# Shaping a minibinder for the Enterococcus arginine repressor

Target sequence: MKKEQRHQLIVDILTNHVIRTQEELLQYLKEHGVTATQATISRDLNDLKVIKATMENGEKQLKLFTVDEMKTQEDNLHLHQLVEEMVTKVDRVQFMTIIHTQPDSAQMVSALVDDMDIPEKVASLAGFDTVVIISRSEAEAQKIEAMFKEYMV

Starting binder sequence: SHHVKDLYVIVFRESLYYVPPDVDRDDGLRVLESIVEDYAPEITPEEVERFKRLAASLLDRFIARKQ

The predicted pose of the binder on its target:
């Protein structure tokens, strides 16, 4: 069986069943006519970004990082978590919002800000620990300042 | 480049993935490092190592918050 076909089968198994160990996964694969070594499956799980996640009953399962799970986390946590983890201070100078960040974090903050497609932002510029967000007016910069300050508490 | 910017977004989001306090740190780190390695052809070796360090730092911060 080709690697791509084996990967799809692993995805299908992990999506539809609670699998706790690589040995359980190997057994399911055997039942579907696929024989592979533990080393091969370990490499496959790494390629597929499979993690151990804890279920509500305290037991662990093998779980995919799926696009849907990532998107749900992004929708609920994006700006709040960015500010809580990375932003240390927010200032504004006229039409510029100044985001102070953890050391060596400005480029990540700028990338996340750009990913948000904020209409009041013309551009952002990142240094080592400072992001400058440029707006066309002081009023637009005040809106961005307020967005970041909302989560500073 | 777009690849580096995308990787910043991806590493942050993957590190934010909420897992219970007893998540296997080494397994989470292995996954994050594997994501960075997927971009290795598109970025410099120095950038690969930098993103791996960033991923480790973010993972540790998020695990600590849940405990």
């Amino acid at each position: 069986m080709k690697k791509e076909q084996r990967h799809q089968l692993i995805v299908d198994i992990l999506t539809n069943h609670v699998i706790r160990t690589q040995e359980e996964l190997l057994q399911y694969l055997k039942e579907h006519g696929v024989t592979a070594t533990q080393a091969t499956i370990s490499r496959d799980l790494n390629d597929l970004k499979v993690i151990k996640a804890t279920m509500e009953n305290g037991e662990k399962q093998l779980k995919l990082f799926t696009v849907d799970e990532m998107k749900t986390q992004e929708d609920n946590l994006h700006l709040h978590q960015l500010v809580e983890e990375m932003v240390t201070k927010v200032d504004r100078v006229q039409f510029m919002t100044i985001i102070h960040t953890q050391p060596d974090s400005a480029q990540m903050v700028s990338a996340l800000v750009d990913d948000m497609d904020i209409p009041e932002k013309v551009a952002s510029l990142a240094g080592f620990d400072t992001v400058v967000i440029i707006s066309r007016s002081e009023a637009e910069a005040q809106k961005i300042e307020a967005m970041f300050k909302e989560y500073m508490v | 480049s777009h690849h580096v910017k995308d990787l910043y977004v991806i590493v942050f989001r993957e590190s934010l993935y909420y897992v219970p306090p007893d998540v296997d740190r080494d397994d989470g780190l292995r996954v994050l490092e594997s994501i960075v390695e997927d971009y290795a052809p598109e970025i410099t070796p120095e950038e690969v190592e930098r993103f791996k360090r960033l991923a480790a730092s973010l993972l540790d911060r998020f695990i600590a918050r849940k405990q």

The site on the target, the arginine repressor of Enterococcus, includes a nonpolar helical patch formed by Leu82, Met108, Ala111 and Leu112. Acidic target residues such as Glu84, Glu85, Asp114 and Asp115 offer partners for positive charges, while another part of the site comprises target Lys49, the Ile51–Thr54 strand and the loop residue Phe65. The 67-residue binder meets this surface with three helices.

Structures and outcomes here all come from computation, and none has been measured. Each step applies substitutions to the current lead, the best design so far, and only an improvement is carried forward. Residues belong to the binder unless identified as the target's.

## 1. Asp22→Gly/Ser34→Glu

Does this pair help or harm binding? Neither, really, in the prediction. Loop residue 22 loses its contact with target Thr54, and position 34 in helix 2 loses its hydrogen bond to target Lys49. The binder shifts, bringing Arg65 against target Glu85, which may offset the losses. The starting design remains the current lead.

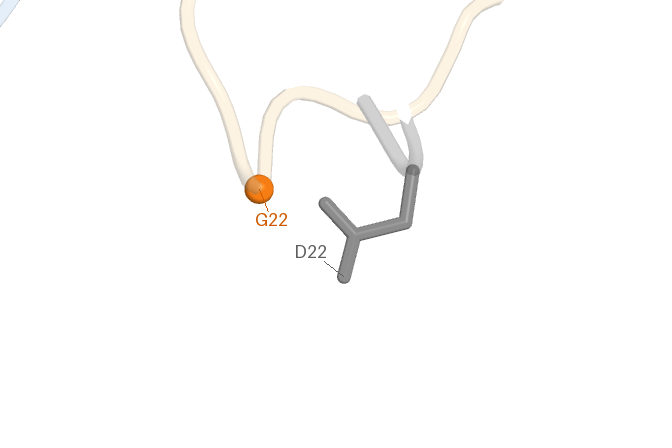
Asp22→Gly, old side chain gray and new residue orange, with no target residue (blue in other close-ups) near enough to draw. Each close-up shows one of several predicted models, with close polar atoms joined by dashes; the text goes by what most predictions agree on, which may be fewer bonds.

## 2. Asp38→Tyr/Leu58→Phe

What do these substitutions do to binding? They are predicted to weaken it greatly, leaving no reliable placement for the binder. In helix 2, tyrosine cannot reproduce the salt bridge from Asp38 to target Lys49. In helix 3, phenylalanine may be too bulky where Leu58 meets target Met108.

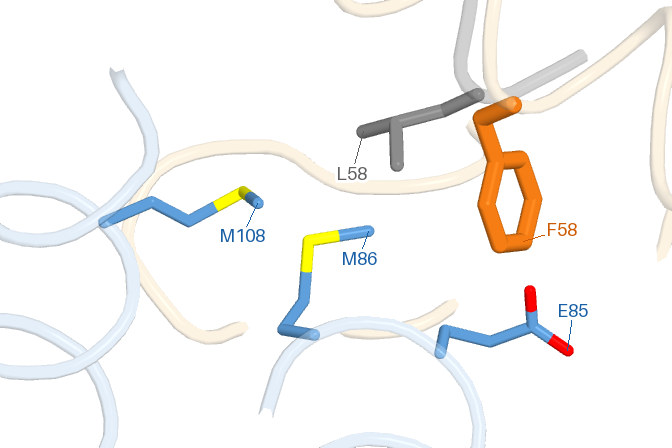
Leu58→Phe, overlaid on the earlier pose beside target Glu85, Met86 and Met108.

## 3. Pro20→His/Asp22→His

Would these histidines be a step backward? No, predicted binding stands about still. Neither proline nor histidine at position 20 holds a steady target contact, and His22 gives up the contact with target Thr54. As in step 1, Asp22 appears dispensable. The current lead stays.

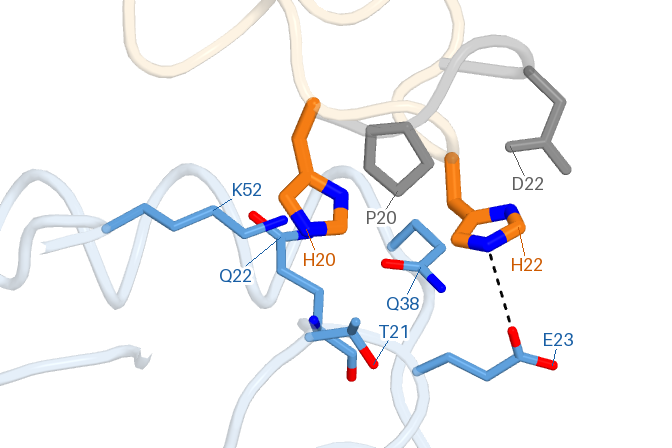
Pro20→His/Asp22→His with target Thr21, Gln22, Glu23, Gln38 and Lys52.

## 4. Phe12→Leu/Val23→Ser

If these substitutions were made, would binding suffer? Yes, it is expected to suffer, and the binder's position becomes uncertain. Phe12 reaches from helix 1 to target Gln81, Leu82, Met108 and Leu112, and leucine probably fills that space less fully. Loop residue Val23 only grazes target Lys52, though its replacement could also matter.

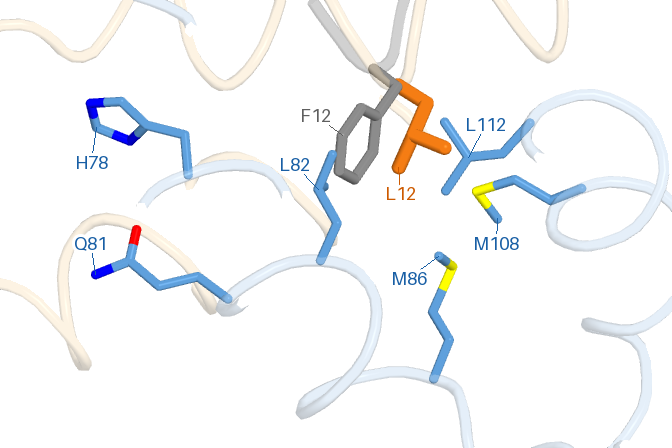
Phe12→Leu among target His78, Gln81, Leu82, Met86, Met108 and Leu112.

## 5. Val9→Tyr/Tyr17→Val

Does this exchange within helix 1 make a weaker binder? Yes, far weaker by prediction, with no dependable bound arrangement. Val9 sits against target Ala111, Leu112 and Asp115, where a large ring may not fit. Valine at 17 may also fall short of target Phe65, which Tyr17 touches.

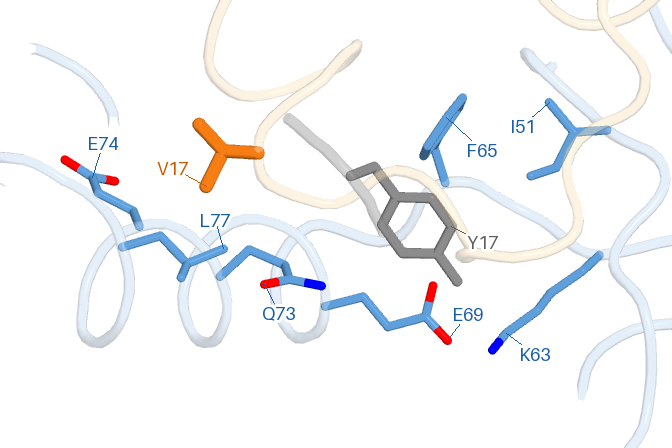
Tyr17→Val, overlaid on the earlier pose near target Lys63, Phe65 and Glu74.

## 6. Glu14→Leu/Leu16→Val/Asp22→Gly

Does this trio help or harm? It helps predicted binding and becomes the current lead. In helix 1, Leu14 keeps target Phe65 and adds Met70, nonpolar neighbors that plausibly suit leucine better than glutamate. Val16 touches target His78 as well as Gln81. Gly22 hydrogen-bonds through its backbone to target Thr54, and Arg13 gains a salt bridge to target Asp115. Gly22 makes no such bond in step 1, so its role seems to depend on context.

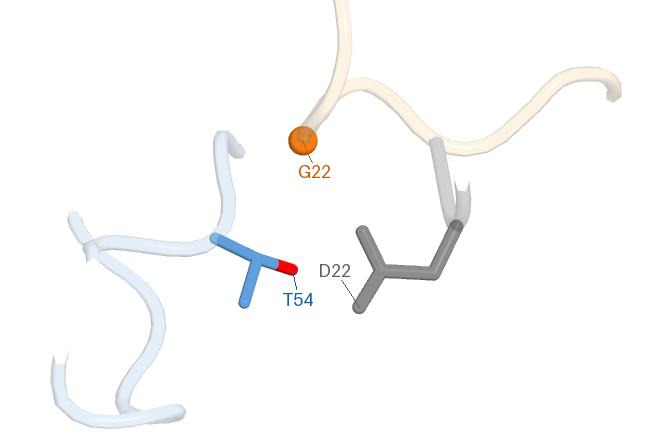
Asp22→Gly beside target Thr54, with the old binder overlaid on the new pose.

## 7. Tyr18→Phe/Glu46→Ala

What does this pair do to binding? It strengthens modelled binding, and both substitutions join the current lead. In helix 1, Phe18 keeps target Ile51 but loses Phe65, while position 46 has no steady target contact before or after. Pro21 gains a backbone hydrogen bond with target Thr54, and Leu58 leaves target Met108. These mixed changes do not clearly explain the gain.

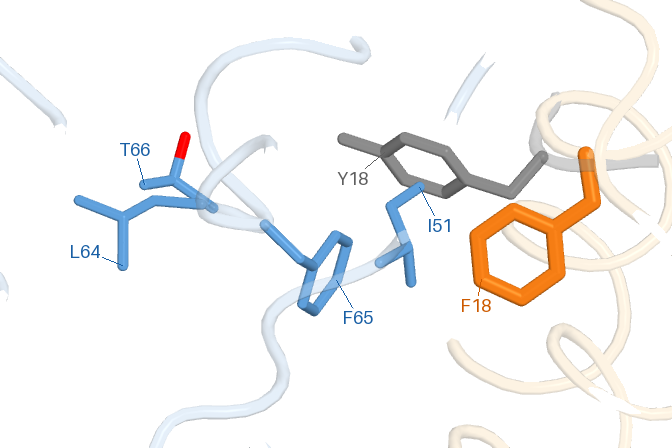
Tyr18→Phe with target Ile51, Leu64, Phe65 and Thr66.

## 8. Lys5→Arg/Phe18→Tyr/Pro21→His

Would these helix 1 substitutions set the binder back? No, predicted binding stays about level. Arg5 preserves the salt bridge to target Asp114, and Tyr18 and His21 both reach target Phe65. However, Asp27 loses its hydrogen bond to the backbone of target Lys52, perhaps cancelling the gains. Nothing is carried forward.

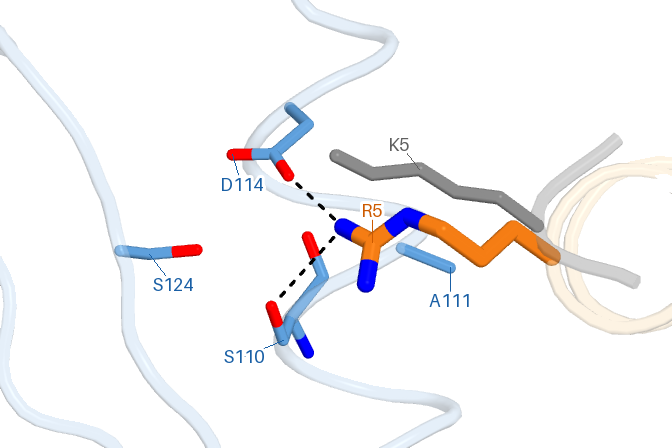
Lys5→Arg with target Ser110, Ala111, Asp114 and Ser124.

## 9. Leu14→Ile/Val31→Leu

With these substitutions, would binding suffer? Yes, computed binding declines. Ile14 keeps target Phe65 but loses Met70, while Leu31 in helix 2 still meets target Lys49 and Ile51. The hydrogen bonds from Pro21 and Asp27 to the target strand disappear, suggesting that small differences in side-chain shape can disturb nearby backbone contacts.

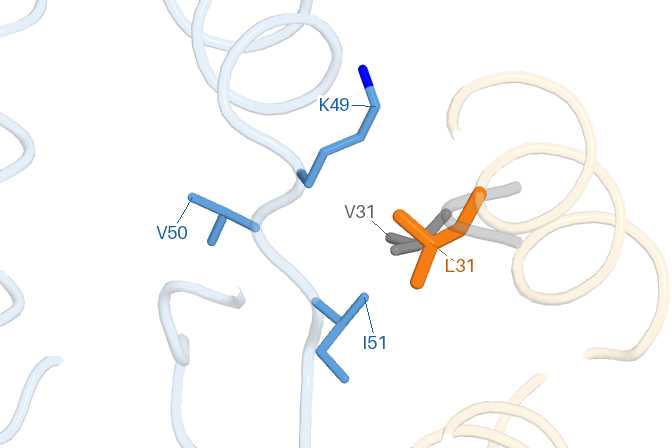
Val31→Leu beside target Lys49, Val50 and Ile51.

## 10. Tyr8→Gln/Arg30→Asn/Phe62→Tyr

Does this combination make the binder weaker? Yes, much weaker in the prediction, which cannot place it with confidence. In the current lead, Tyr8 lies against target Met108 and hydrogen-bonds to Gln107, Arg30 bonds to target Asn46 and the Val50 backbone, and Phe62 touches target Glu85. Losing the ring at 8 or the reach at 30 could be costly, but every helix changes at once.

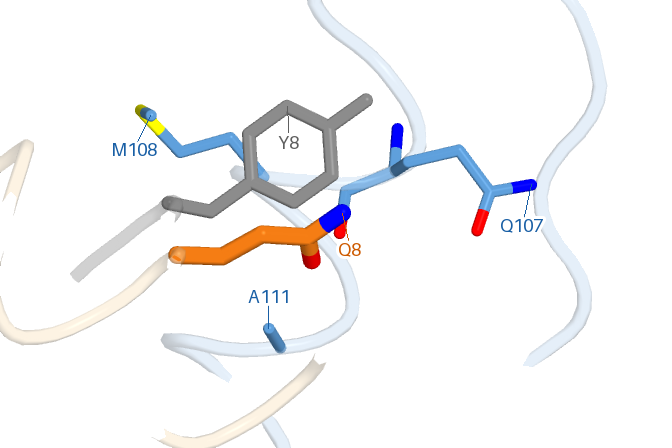
Tyr8→Gln with target Gln107, Met108 and Ala111.

## 11. Val9→Asn/Ser34→Tyr/Arg65→Lys

Put plainly, does this set help or harm? It harms predicted binding severely, and no trustworthy pose emerges. Asn9 puts a polar amide where valine meets target Ala111 and Leu112. Tyr34 replaces a small hydrogen-bonding partner of target Lys49 with a bulky one. Lys65 in helix 3 retains the charge that pairs with target Glu84 and Glu85, so it seems the mildest change.

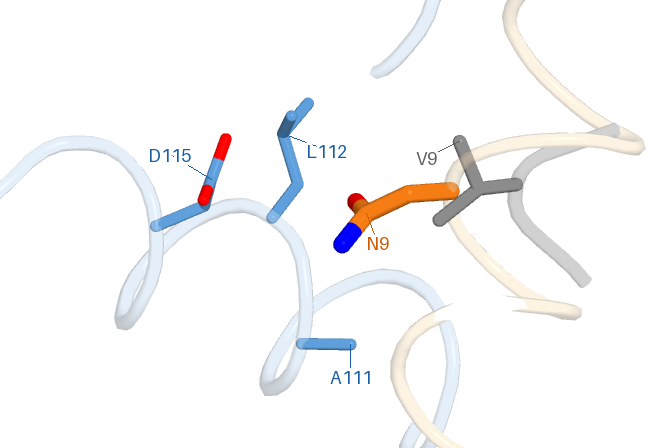
Val9→Asn with target Ala111, Leu112 and Asp115.

## 12. Leu14→Ile/Arg30→Tyr/Arg65→Glu

What happens to binding with this trio? It weakens sharply in the model. Glu65 replaces the salt bridges to target Glu84 and Glu85 with a nearby negative charge, making repulsion a likely contributor. Tyr30 touches target Asn46 without arginine's hydrogen bonds, and Ile14 loses target Phe65.

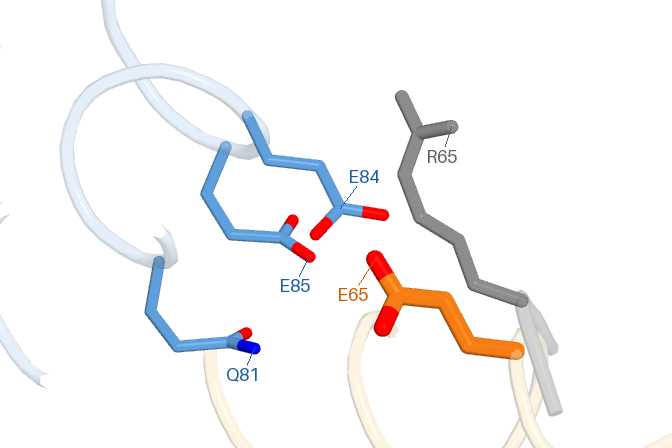
Arg65→Glu with target Gln81, Glu84 and Glu85.

## 13. Phe12→Met/Gly22→Asn

Would this pair be a step backward? Yes, predicted binding worsens. Met12 keeps target Leu82, Met108 and Leu112 and adds Met86, but leaves His78 and Gln81. Asn22 makes backbone hydrogen bonds with target Thr54, which looks favorable, so the missing broad ring at 12 is the likelier cause.

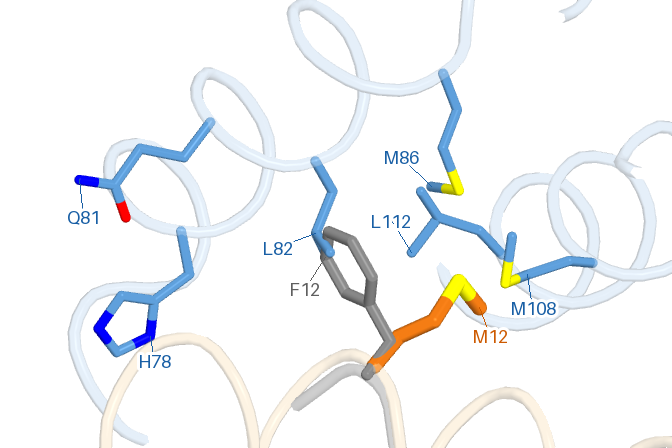
Phe12→Met among target His78, Gln81, Leu82, Met86, Met108 and Leu112.

## 14. Arg13→Tyr/Tyr17→Leu/Arg50→Tyr

If these changes were made, would binding suffer? Yes, it is predicted to. In helix 1, Tyr13 still touches target Met70 and His78 but cannot form arginine's salt bridges to target Asp75 and Asp115. In helix 3, Tyr50 loses the bridge to target Asp104. Leu17 also drops a hydrogen bond to target Lys63. Lost charge pairing plausibly explains much of the decline.

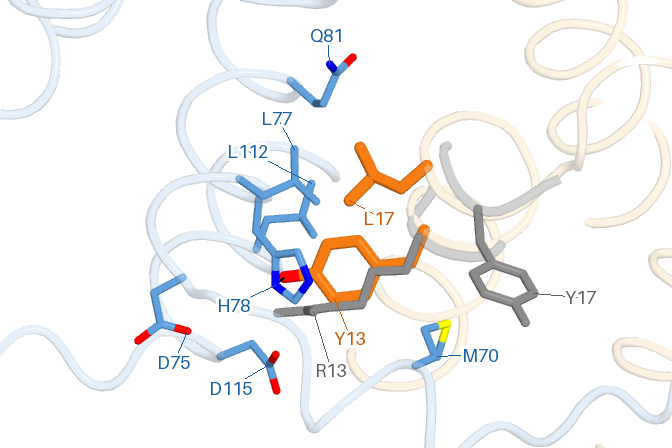
Arg13→Tyr/Tyr17→Leu near target Met70, Asp75, His78 and Asp115.

## 15. Lys5→Arg/Ser34→Glu/Ala40→Ser

Does this set make a weaker binder? Yes, weaker as computed. Arg5 keeps the bridge to target Asp114, and position 40 stays off the interface. Glu34 only brushes target Lys49 despite their opposite charges, losing serine's hydrogen bond. Pro21 and Asp27 also lose their bonds to the target strand. Since Glu34 is tolerated in step 1, any cost probably depends on its surroundings.

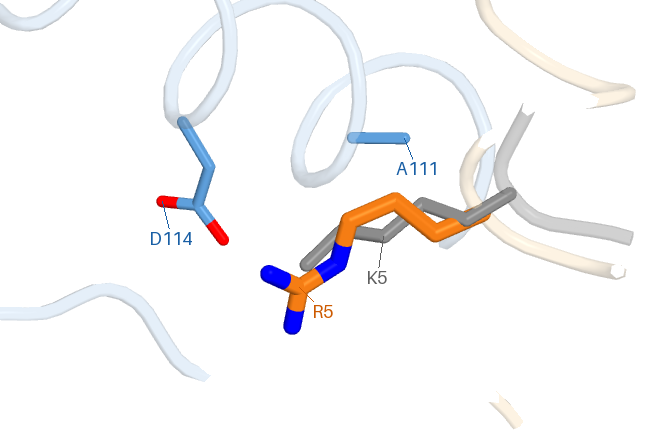
Lys5→Arg beside target Ala111 and Asp114.

## 16. Phe12→Tyr/Ser34→Arg

Do these substitutions help or harm? They do great harm to predicted binding. Tyr12 retains target Met108 and Leu112 but loses His78, Gln81 and Leu82, perhaps because its hydroxyl is hard to accommodate in a largely nonpolar space. Arg34 leaves target Lys49 to bond with target Asn46, and may share the blame.

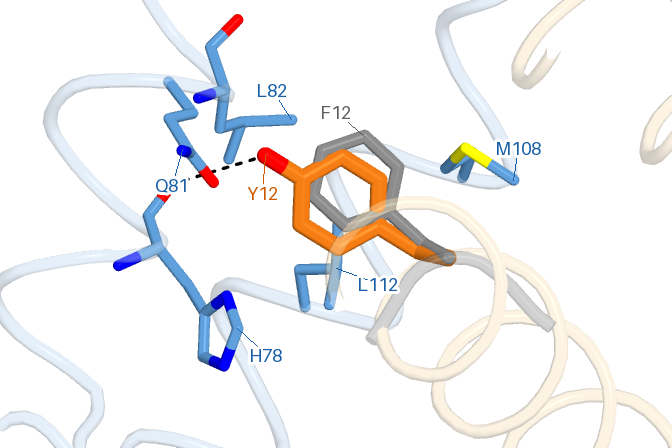
Phe12→Tyr among target His78, Gln81, Leu82, Met108 and Leu112.

## 17. Lys5→Arg/Tyr17→Gly/Pro21→His

What does this combination do to binding? It strengthens predicted binding and becomes the current lead. Arg5 adds hydrogen bonds to target Ser110, and His21 meets target Phe65 while keeping the backbone bond with Thr54. Gly17 gives up the bond to target Lys63, yet Ile10 and Leu14 now reach target Val67, and Arg13 reaches target Lys71. Step 8 includes Arg5 and His21 without a gain, so removing the bulk at 17 may let helix 1 settle differently, although glycine is never tested alone.

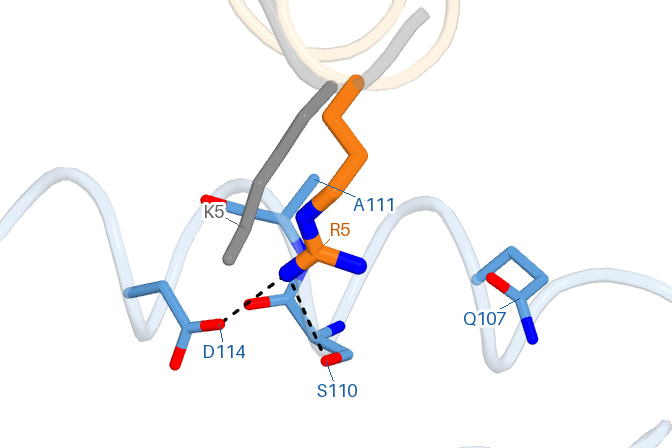
Lys5→Arg with target Gln107, Ser110, Ala111 and Asp114.

## 18. Phe18→Tyr/Pro20→Arg

Would this pair be a step backward? No, it is a predicted step forward, and both substitutions are kept. Tyr18 touches target Ile51 and Phe65 just as phenylalanine does. Arg20 reaches target Leu77 where proline has no steady contact, and Leu14 regains target Phe65. Arginine's long hydrocarbon stem may suit the target's leucine, but the substitutions' effects cannot be separated.

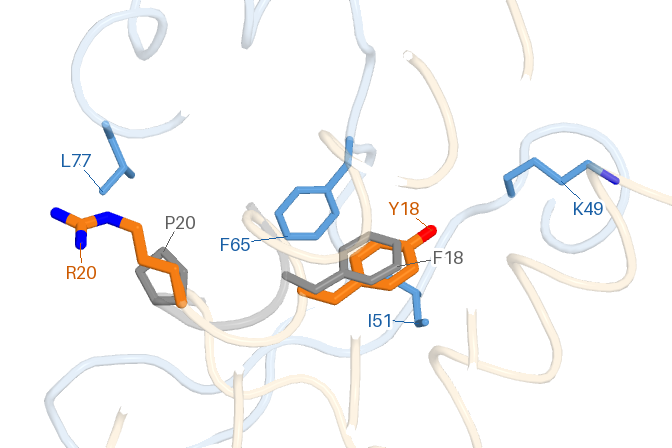
Phe18→Tyr/Pro20→Arg with target Lys49, Ile51, Phe65 and Leu77.

## What this target wants from a binder

The best design, from step 18, is: SHHVRDLYVIVFRLSVGYVRHGVDRDDGLRVLESIVEDYAPEITPAEVERFKRLAASLLDRFIARKQ

It carries Lys5→Arg/Glu14→Leu/Leu16→Val/Tyr17→Gly/Pro20→Arg/Pro21→His/Asp22→Gly/Glu46→Ala and is predicted to bind far better than the start, with a confidently modelled interface.

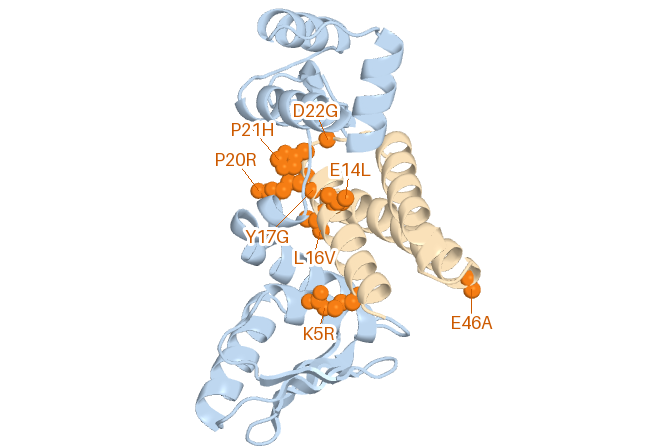
The final complex, with the target pale blue, the binder pale orange and side chains that differ from the start as orange spheres.

The predictions favor a helix 1 with phenylalanine at 12 against target Leu82, Met108 and Leu112, supported by an aromatic ring at 8 and a small nonpolar residue at 9. Leu14, Val16 and either phenylalanine or tyrosine at 18 extend that surface toward target Val67, Leu77, Ile51 and Phe65. The favored combination also has glycine at 17, a long side chain at 20, and backbone hydrogen bonds from 21 and 22 to target Thr54.

Around this core, the predictions favor complementary charges: Arg13 for target Asp75 and Asp115, Arg50 for target Asp104, and Arg61 and Arg65 for the target's Glu84–Glu85 patch. Asp38 and the small, polar Ser34 suit target Lys49.

Because substitutions come in groups, each preference is an inference. With that caution, the predictions argue against replacing Phe12, putting bulky or polar residues at 9, enlarging 34, removing the salt bridges, or placing an acid at binder position 65.